# A helical minibinder at the surface of Hsp15

The target is heat shock protein Hsp15 from Alphaproteobacteria, possibly a single domain of it: MPPPEPSGGEDAAWQRLDKFLFHARFVKTRGVAARLVAAGGVRINRQITEKPHARLRPGDVLTLALPQGVQVVRVVALGARRGPAAEARRLYEVVAED

The starting design is a 94-residue minibinder: SPEDEIFLFRAKQAFEDMRRIGERLKKEGRKSEAEFRRKAREKAAEGRRALEEKMRSYGLSEEKIRKNLRRFRKLARIGYEYFARFFFRRARRQ

The predicted pose of the binder on its target:
């Protein structure tokens, strides 16, 4: 049995994948986040994960197959909430692709 | 992994196909969400067959192929819902 998810915020050791996608504003609801993950639309460090509760940590690289386009981002922080867009944008950095 | 790369490529293609369908219908003055969903479903079926053929030719097991076809169906539904709202959304005051 995995340990419970730590309390939120920047000091958390890890965060559920679906929660991060929602907090970072990649999707509009937690439900869409969970469905996207279950559908294989998200890679963590080059491997598709189907578990919405997968553990995500700062430094992980996400590849997101979103209807509006594919995005590759590195997790910078694990945000405690879904804040405004500027706050959400600070949770990740876009990875440049050649 | 090659499996994930093949899947991701087909997922991207499916979403792009749906966007093109919606843009074409909008350009032609067609405002039927039902027609969009029908055309998108037909195109996704083509994409599903292409995914299956590519994975089989790459040598993936039948179990992995079946798993990825289930993934693709779920992802296509997310795309249908997104683009149907994007192109045919009605303003609502609530």
């Amino acid at each position: 049995m995995p340990p419970p998810e730590p309390s939120g915020g920047e000091d958390a050791a890890w965060q559920r994948l679906d929660k991060f996608l929602f907090h970072a504003r990649f999707v509009k609801t937690r439900g869409v986040a969970a469905r996207l993950v279950a559908a294989g639309g998200v890679r963590i460090n080059r491997q598709i994960t189907e578990k919405p509760h997968a553990r995500l940590r700062p430094g992980d690289v996400l590849t997101l197959a979103l209807p509006q386009g594919v995005q590759v981002v590195r997790v910078v922080a694990l945000g405690a909430r879904r804040g405004p867009a500027a706050e959400a944008r600070r949770l990740y950095e876009v990875v440049a692709e050649d | 992994s090659p499996e994930d790369e093949i899947f991701l490529f087909r997922a991207k293609q499916a979403f792009e196909d749906m966007r093109r369908i919606g843009e074409r219908l909008k350009k032609e003055g067609r405002k039927s969400e039902a027609e969009f969903r029908r055309k998108a479903r037909e195109k996704a079926a083509e994409g599903r067959r292409a995914l299956e053929e590519k994975m089989r030719s790459y040598g993936l097991s039948e179990e992995k192929i079946r798993k990825n076809l289930r993934r693709f169906r779920k992802l296509a539904r997310i795309g249908y819902e997104y683009f149907a709202r994007f192109f045919f959304r009605r303003a609502r005051r609530q």

All structures and binding effects here are computed predictions, and none comes from an experiment.

The binder meets the target with its first and third helices. On helix 1, D4 hydrogen-bonds to the backbone of target I48, F7 rests on target G40 and I48, K12 on target V70, and F15 on target A65, L66 and P67.

Helix 3 lays R71, K74 and L75 against target A39, I78 against target R35 and L36, and Y82 and F83 against target P67. Binder K67 and R71 form salt bridges with target E50, and binder E81 forms one with target R35.

Every edit changes the binder. Each variant is compared with the parent sequence, meaning the best design up to that point.

## Helix 3 from end to end

The first variant combines K67Y and F83R, and the predicted effect is strongly negative. Tyrosine cannot replace the lysine's salt bridge to target E50, and arginine puts a charge where an aromatic ring met target P67. Either loss could matter, but the variant has no reliable pose to examine.

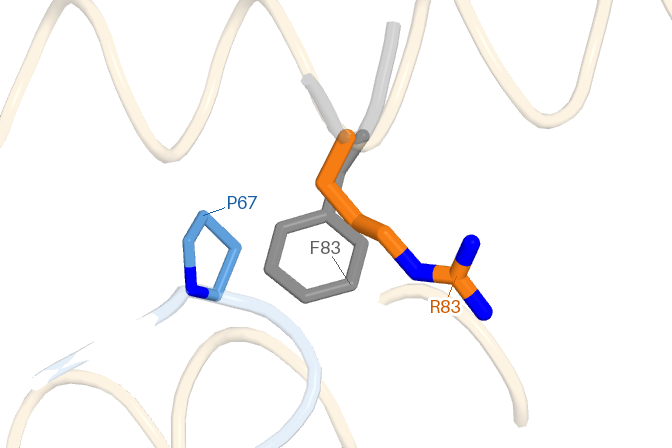
F83R near target P67, with the variant laid onto the earlier pose; close-ups show old side chains in gray, new ones in orange and target residues in blue. Only one of the repeated predictions is pictured each time, with dashes for its possible hydrogen bonds; the text counts only contacts that most of the models share.

I78H has a large negative predicted effect. The histidine still touches target L36 and reaches P67, but it leaves R35, and binder E81 loses its salt bridge to that arginine. A polar ring probably suits this patch of the target's helix less well than an aliphatic side chain.

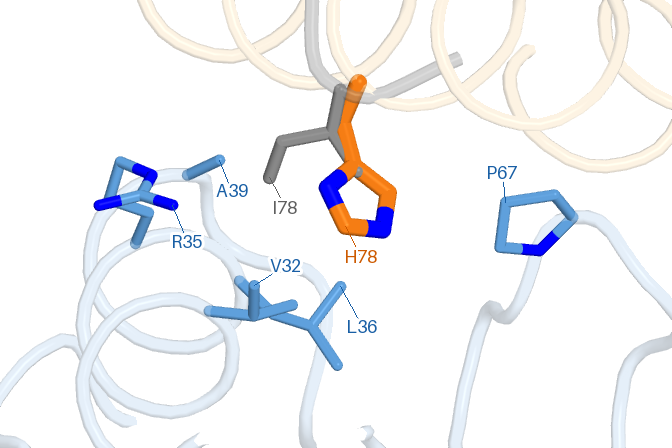
I78H among target V32, R35, L36, A39 and P67.

## The start of helix 1

For E5P with L8E, the predicted effect is sharply negative. Binder E5 had no stable contact, L8 only grazed target R43, T63 and A65, and the variant cannot be placed with confidence. Proline may disturb the helix, or glutamate may be costly to bury against the target's strands.

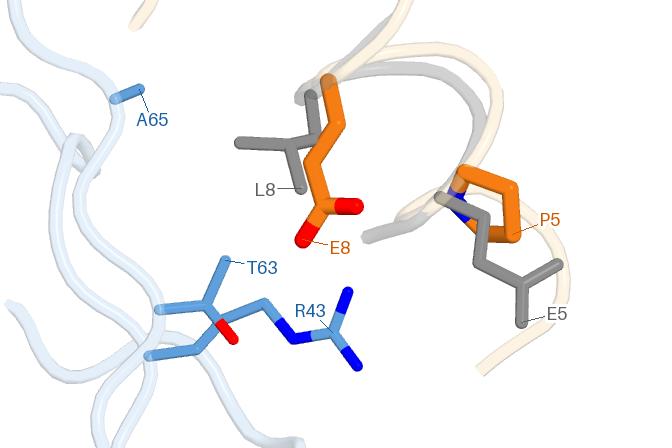
L8E and E5P near target R43, T63 and A65, with the variant laid onto the earlier pose.

## Helix 3 beside the target's helix

A50S and K74R together have an essentially neutral predicted effect, and neither is kept. Binder position 50, on helix 2, makes no lasting contact as either residue. Arginine at 74 leans on target A39 as lysine did, consistent with an exchange of similar long, basic side chains.

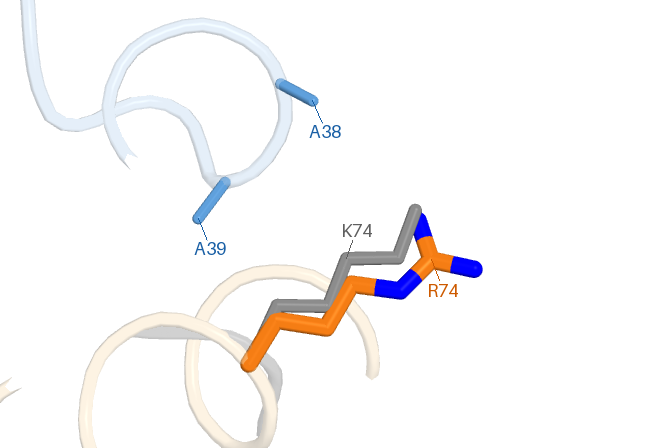
K74R beside target A38 and A39.

With R77E the predicted effect is positive, and this variant becomes the parent sequence. Both residues merely brush target R35, and binder K67 loses its bridge to target E50, so the contacts do not explain the gain. Reversing the charge may relieve repulsion from R35.

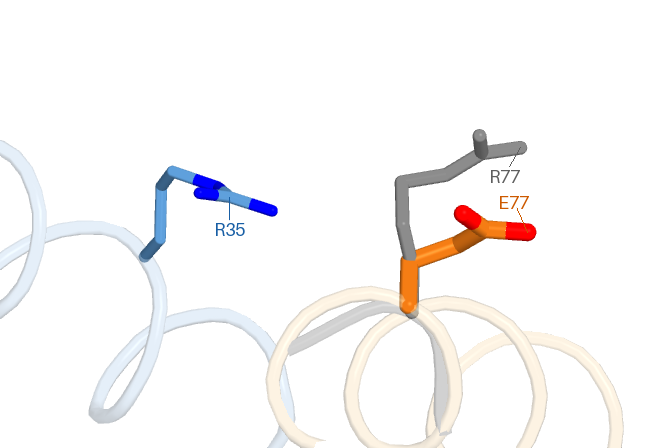
R77E beside target R35.

## The target's strands and neighboring loops

F7M with L8W gives a positive predicted effect, and both edits are carried forward. In the parent sequence, L8 lay against target R43 and I48. Tryptophan spreads across target G41, V42, R43, T63, L64 and A65 and hydrogen-bonds to the backbone of G40. Methionine only skims target G40 and I48, whereas F7 rested on G40.

Elsewhere, binder K67 regains its bridge and Y82 reaches target Q68, while D4 loses its hydrogen bond and R71 its packing against target E50. The broad indole ring with its NH donor is a plausible source of the gain, though the edits are not separated.

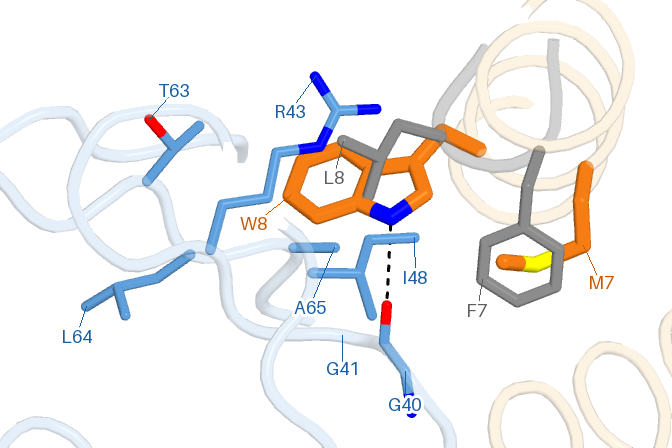
L8W and F7M with target G40, G41, R43, I48, T63, L64 and A65.

The predicted effect of R71E with L75I is heavily negative, and no dependable pose emerges. Both original residues touched target A39, and R71 also paired with target E50. Glutamate would be expected to repel E50, although the differently branched isoleucine may contribute too.

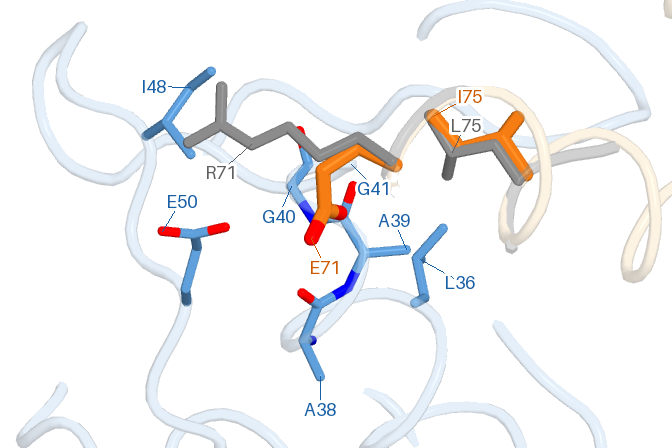
R71E and L75I near target A39, I48 and E50, with the variant laid onto the earlier pose.

D4R and E81A yield a negative predicted effect. Arginine keeps the contact with target I48 and adds a hydrogen bond to its backbone, but alanine gives up the salt bridge to target R35. Binder K67 and K74 also lose their contacts, while M7, F15 and R71 gain ones with target A39, A65 and the A38 backbone, respectively. The lost charge pairs may outweigh these additions.

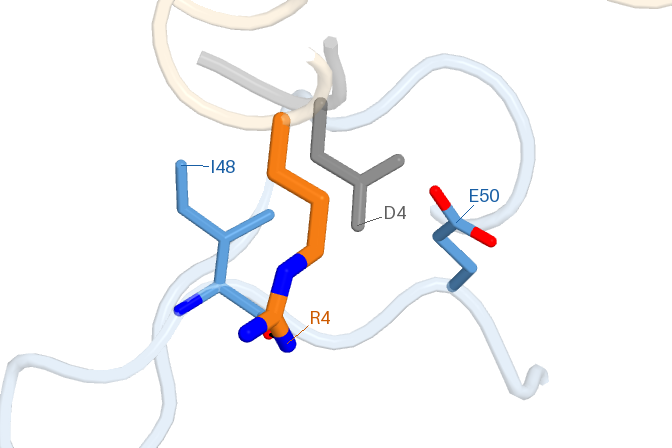
D4R near target I48 and E50, with the old binder laid onto the new pose.

When W8D is paired with L75Y, the predicted effect is strongly negative. Aspartate can neither cover the target's strands nor donate the indole's hydrogen bond, and tyrosine may crowd target A39. Without a trustworthy pose, both explanations remain tentative.

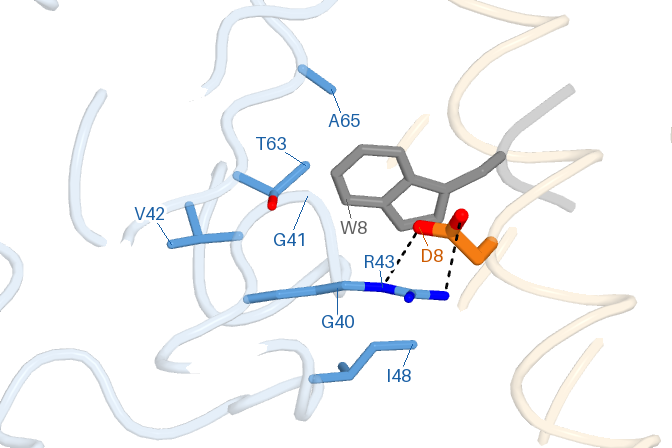
W8D near target G40, R43, T63 and A65.

M7I alone produces a large negative predicted effect. Methionine's light touch on target G40 and I48 disappears, which seems too little to explain the drop. Isoleucine branches close to the backbone, unlike methionine or phenylalanine, and may fit this helical position poorly.

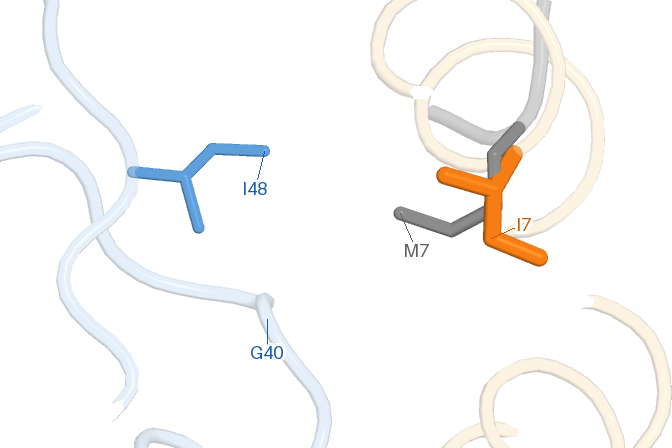
M7I near target G40 and I48.

## The hydrophobic contacts of both helices

F15Y leaves the prediction about unchanged and is not adopted. Either ring sits against target L66 and P67, so the added hydroxyl appears to be tolerated without offering anything.

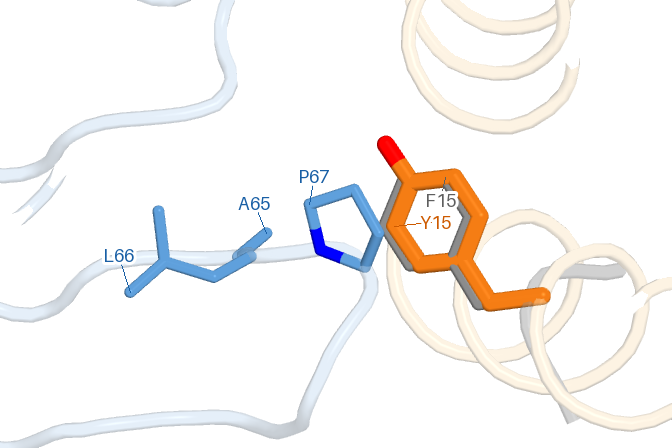
F15Y beside target A65, L66 and P67.

Combining W8E and K74F makes the predicted effect steeply negative. The variant has no convincing placement on the target. Glutamate removes the ring that covered the strands, while phenylalanine replaces a flexible lysine at target A39 with a rigid group, and either could be responsible.

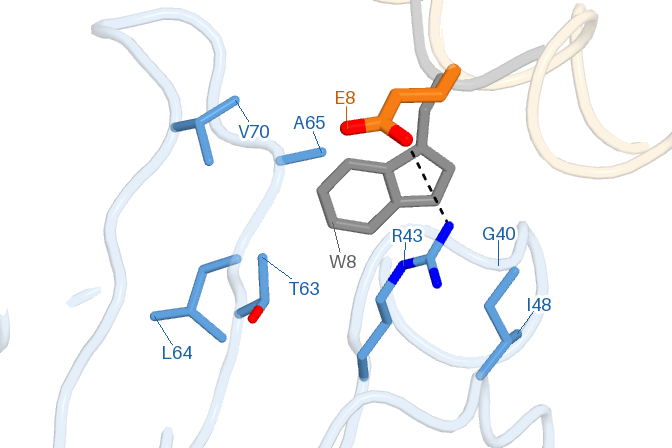
W8E near target G40, R43, T63, L64 and A65.

For W8Y with L75I, the predicted effect is negative by a wide margin. Isoleucine preserves the contact with target A39. Tyrosine, however, touches only target A65 and V70, losing the G40 hydrogen bond and most of the tryptophan's footprint. This suggests that an aromatic ring alone is insufficient, though L75I may share the cost.

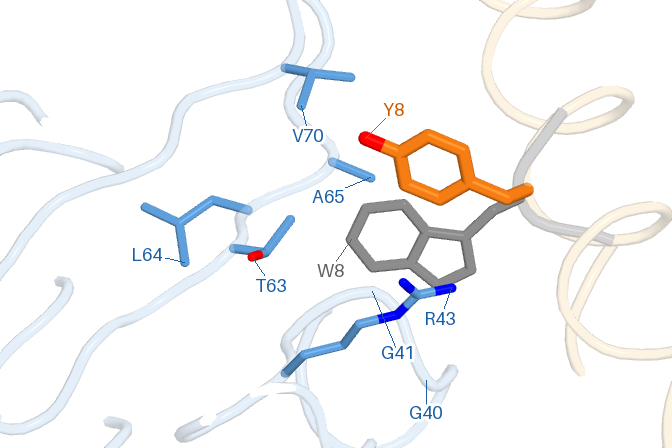
W8Y with target G40, R43, T63, A65 and V70.

W8A and Y82F bring a large negative predicted effect. Phenylalanine keeps the tyrosine's contacts with target P67 and Q68, but alanine makes no lasting contact. A salt bridge that binder E5 makes with target R43 in the parent sequence also vanishes. The vacated tryptophan site is the likelier cause.

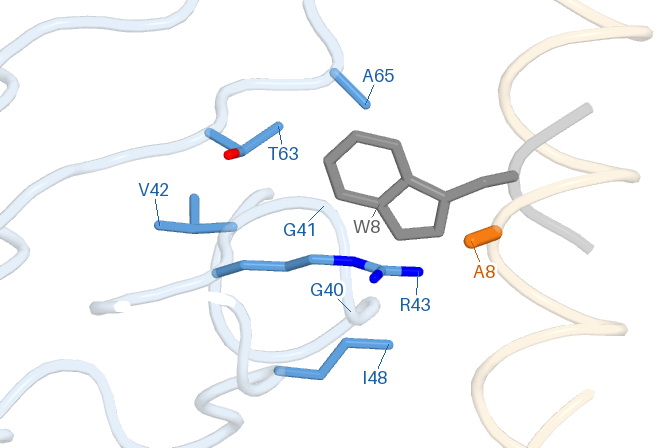
W8A near target G40, R43, T63 and A65.

R71Y with I78W has a severely negative predicted effect, and its pose is uncertain. Tyrosine removes a positive charge that paired with target E50, and tryptophan may be too bulky where isoleucine met target R35 and L36.

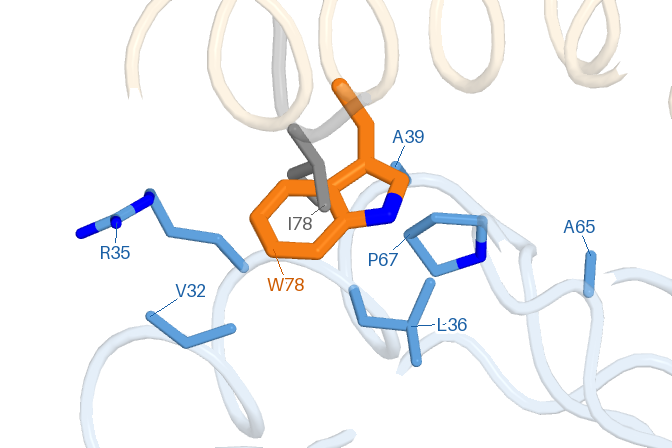
I78W near target R35, L36, A39 and P67.

## The edges at target R43 and P67

The predicted effect of E5D with F83W is positive, and both edits are kept. The shorter aspartate maintains the salt bridge to target R43. Tryptophan extends the phenylalanine's contact with target P67 to Q68, and binder F15 regains target A65. Wider coverage of this loop may explain the gain, but neither edit is tested alone.

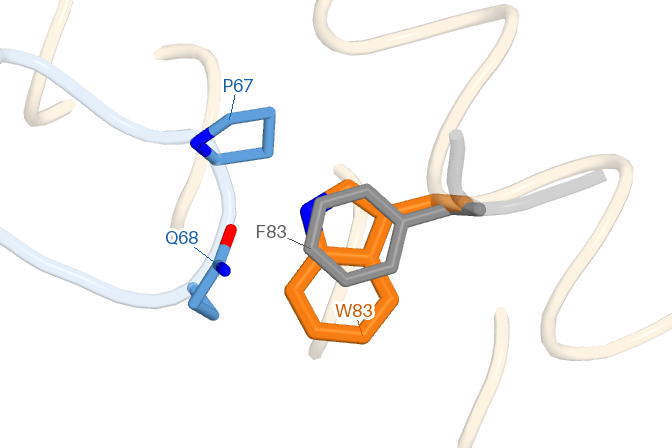
F83W beside target P67 and Q68.

## The whole interface

The best design carries E5D, F7M, L8W, R77E and F83W: SPEDDIMWFRAKQAFEDMRRIGERLKKEGRKSEAEFRRKAREKAAEGRRALEEKMRSYGLSEEKIRKNLRRFRKLAEIGYEYWARFFFRRARRQ

It is predicted to be far better than the starting design, and its interface is modelled with confidence. One possible strain remains, since binder R85 lies close to the like-charged target K28.

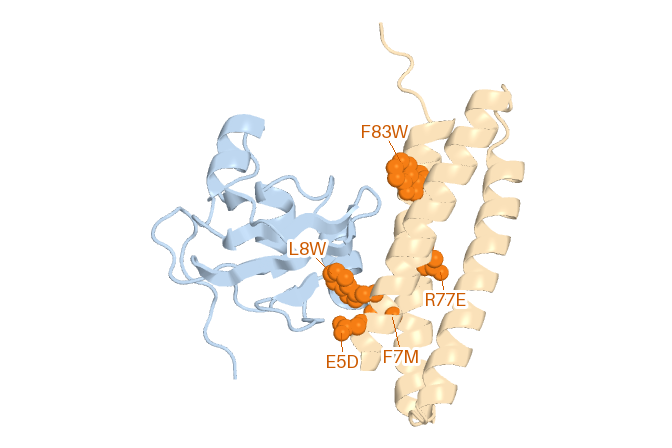
The final complex, with the target in pale blue, the binder in pale orange and side chains that differ from the start as orange spheres.

The predictions favor a tryptophan at binder position 8, covering the target's strands and hydrogen-bonding to the backbone of target G40. They also favor aromatic rings at binder 15, 82 and 83 around target P67, and aliphatic residues at binder 75 and 78 against the target's helix.

Around this core, the favored charges complement the target: acidic residues at binder 5 for target R43 and at 77 and 81 near target R35, and basic ones at 67 and 71 for target E50.

The clearest edits to avoid are isoleucine at binder 7 and histidine at 78. Replacing W8, removing the charges at 67, 71 or 81, or adding bulky rings at 74, 75 or 78 is also disfavored, though that evidence comes from paired edits.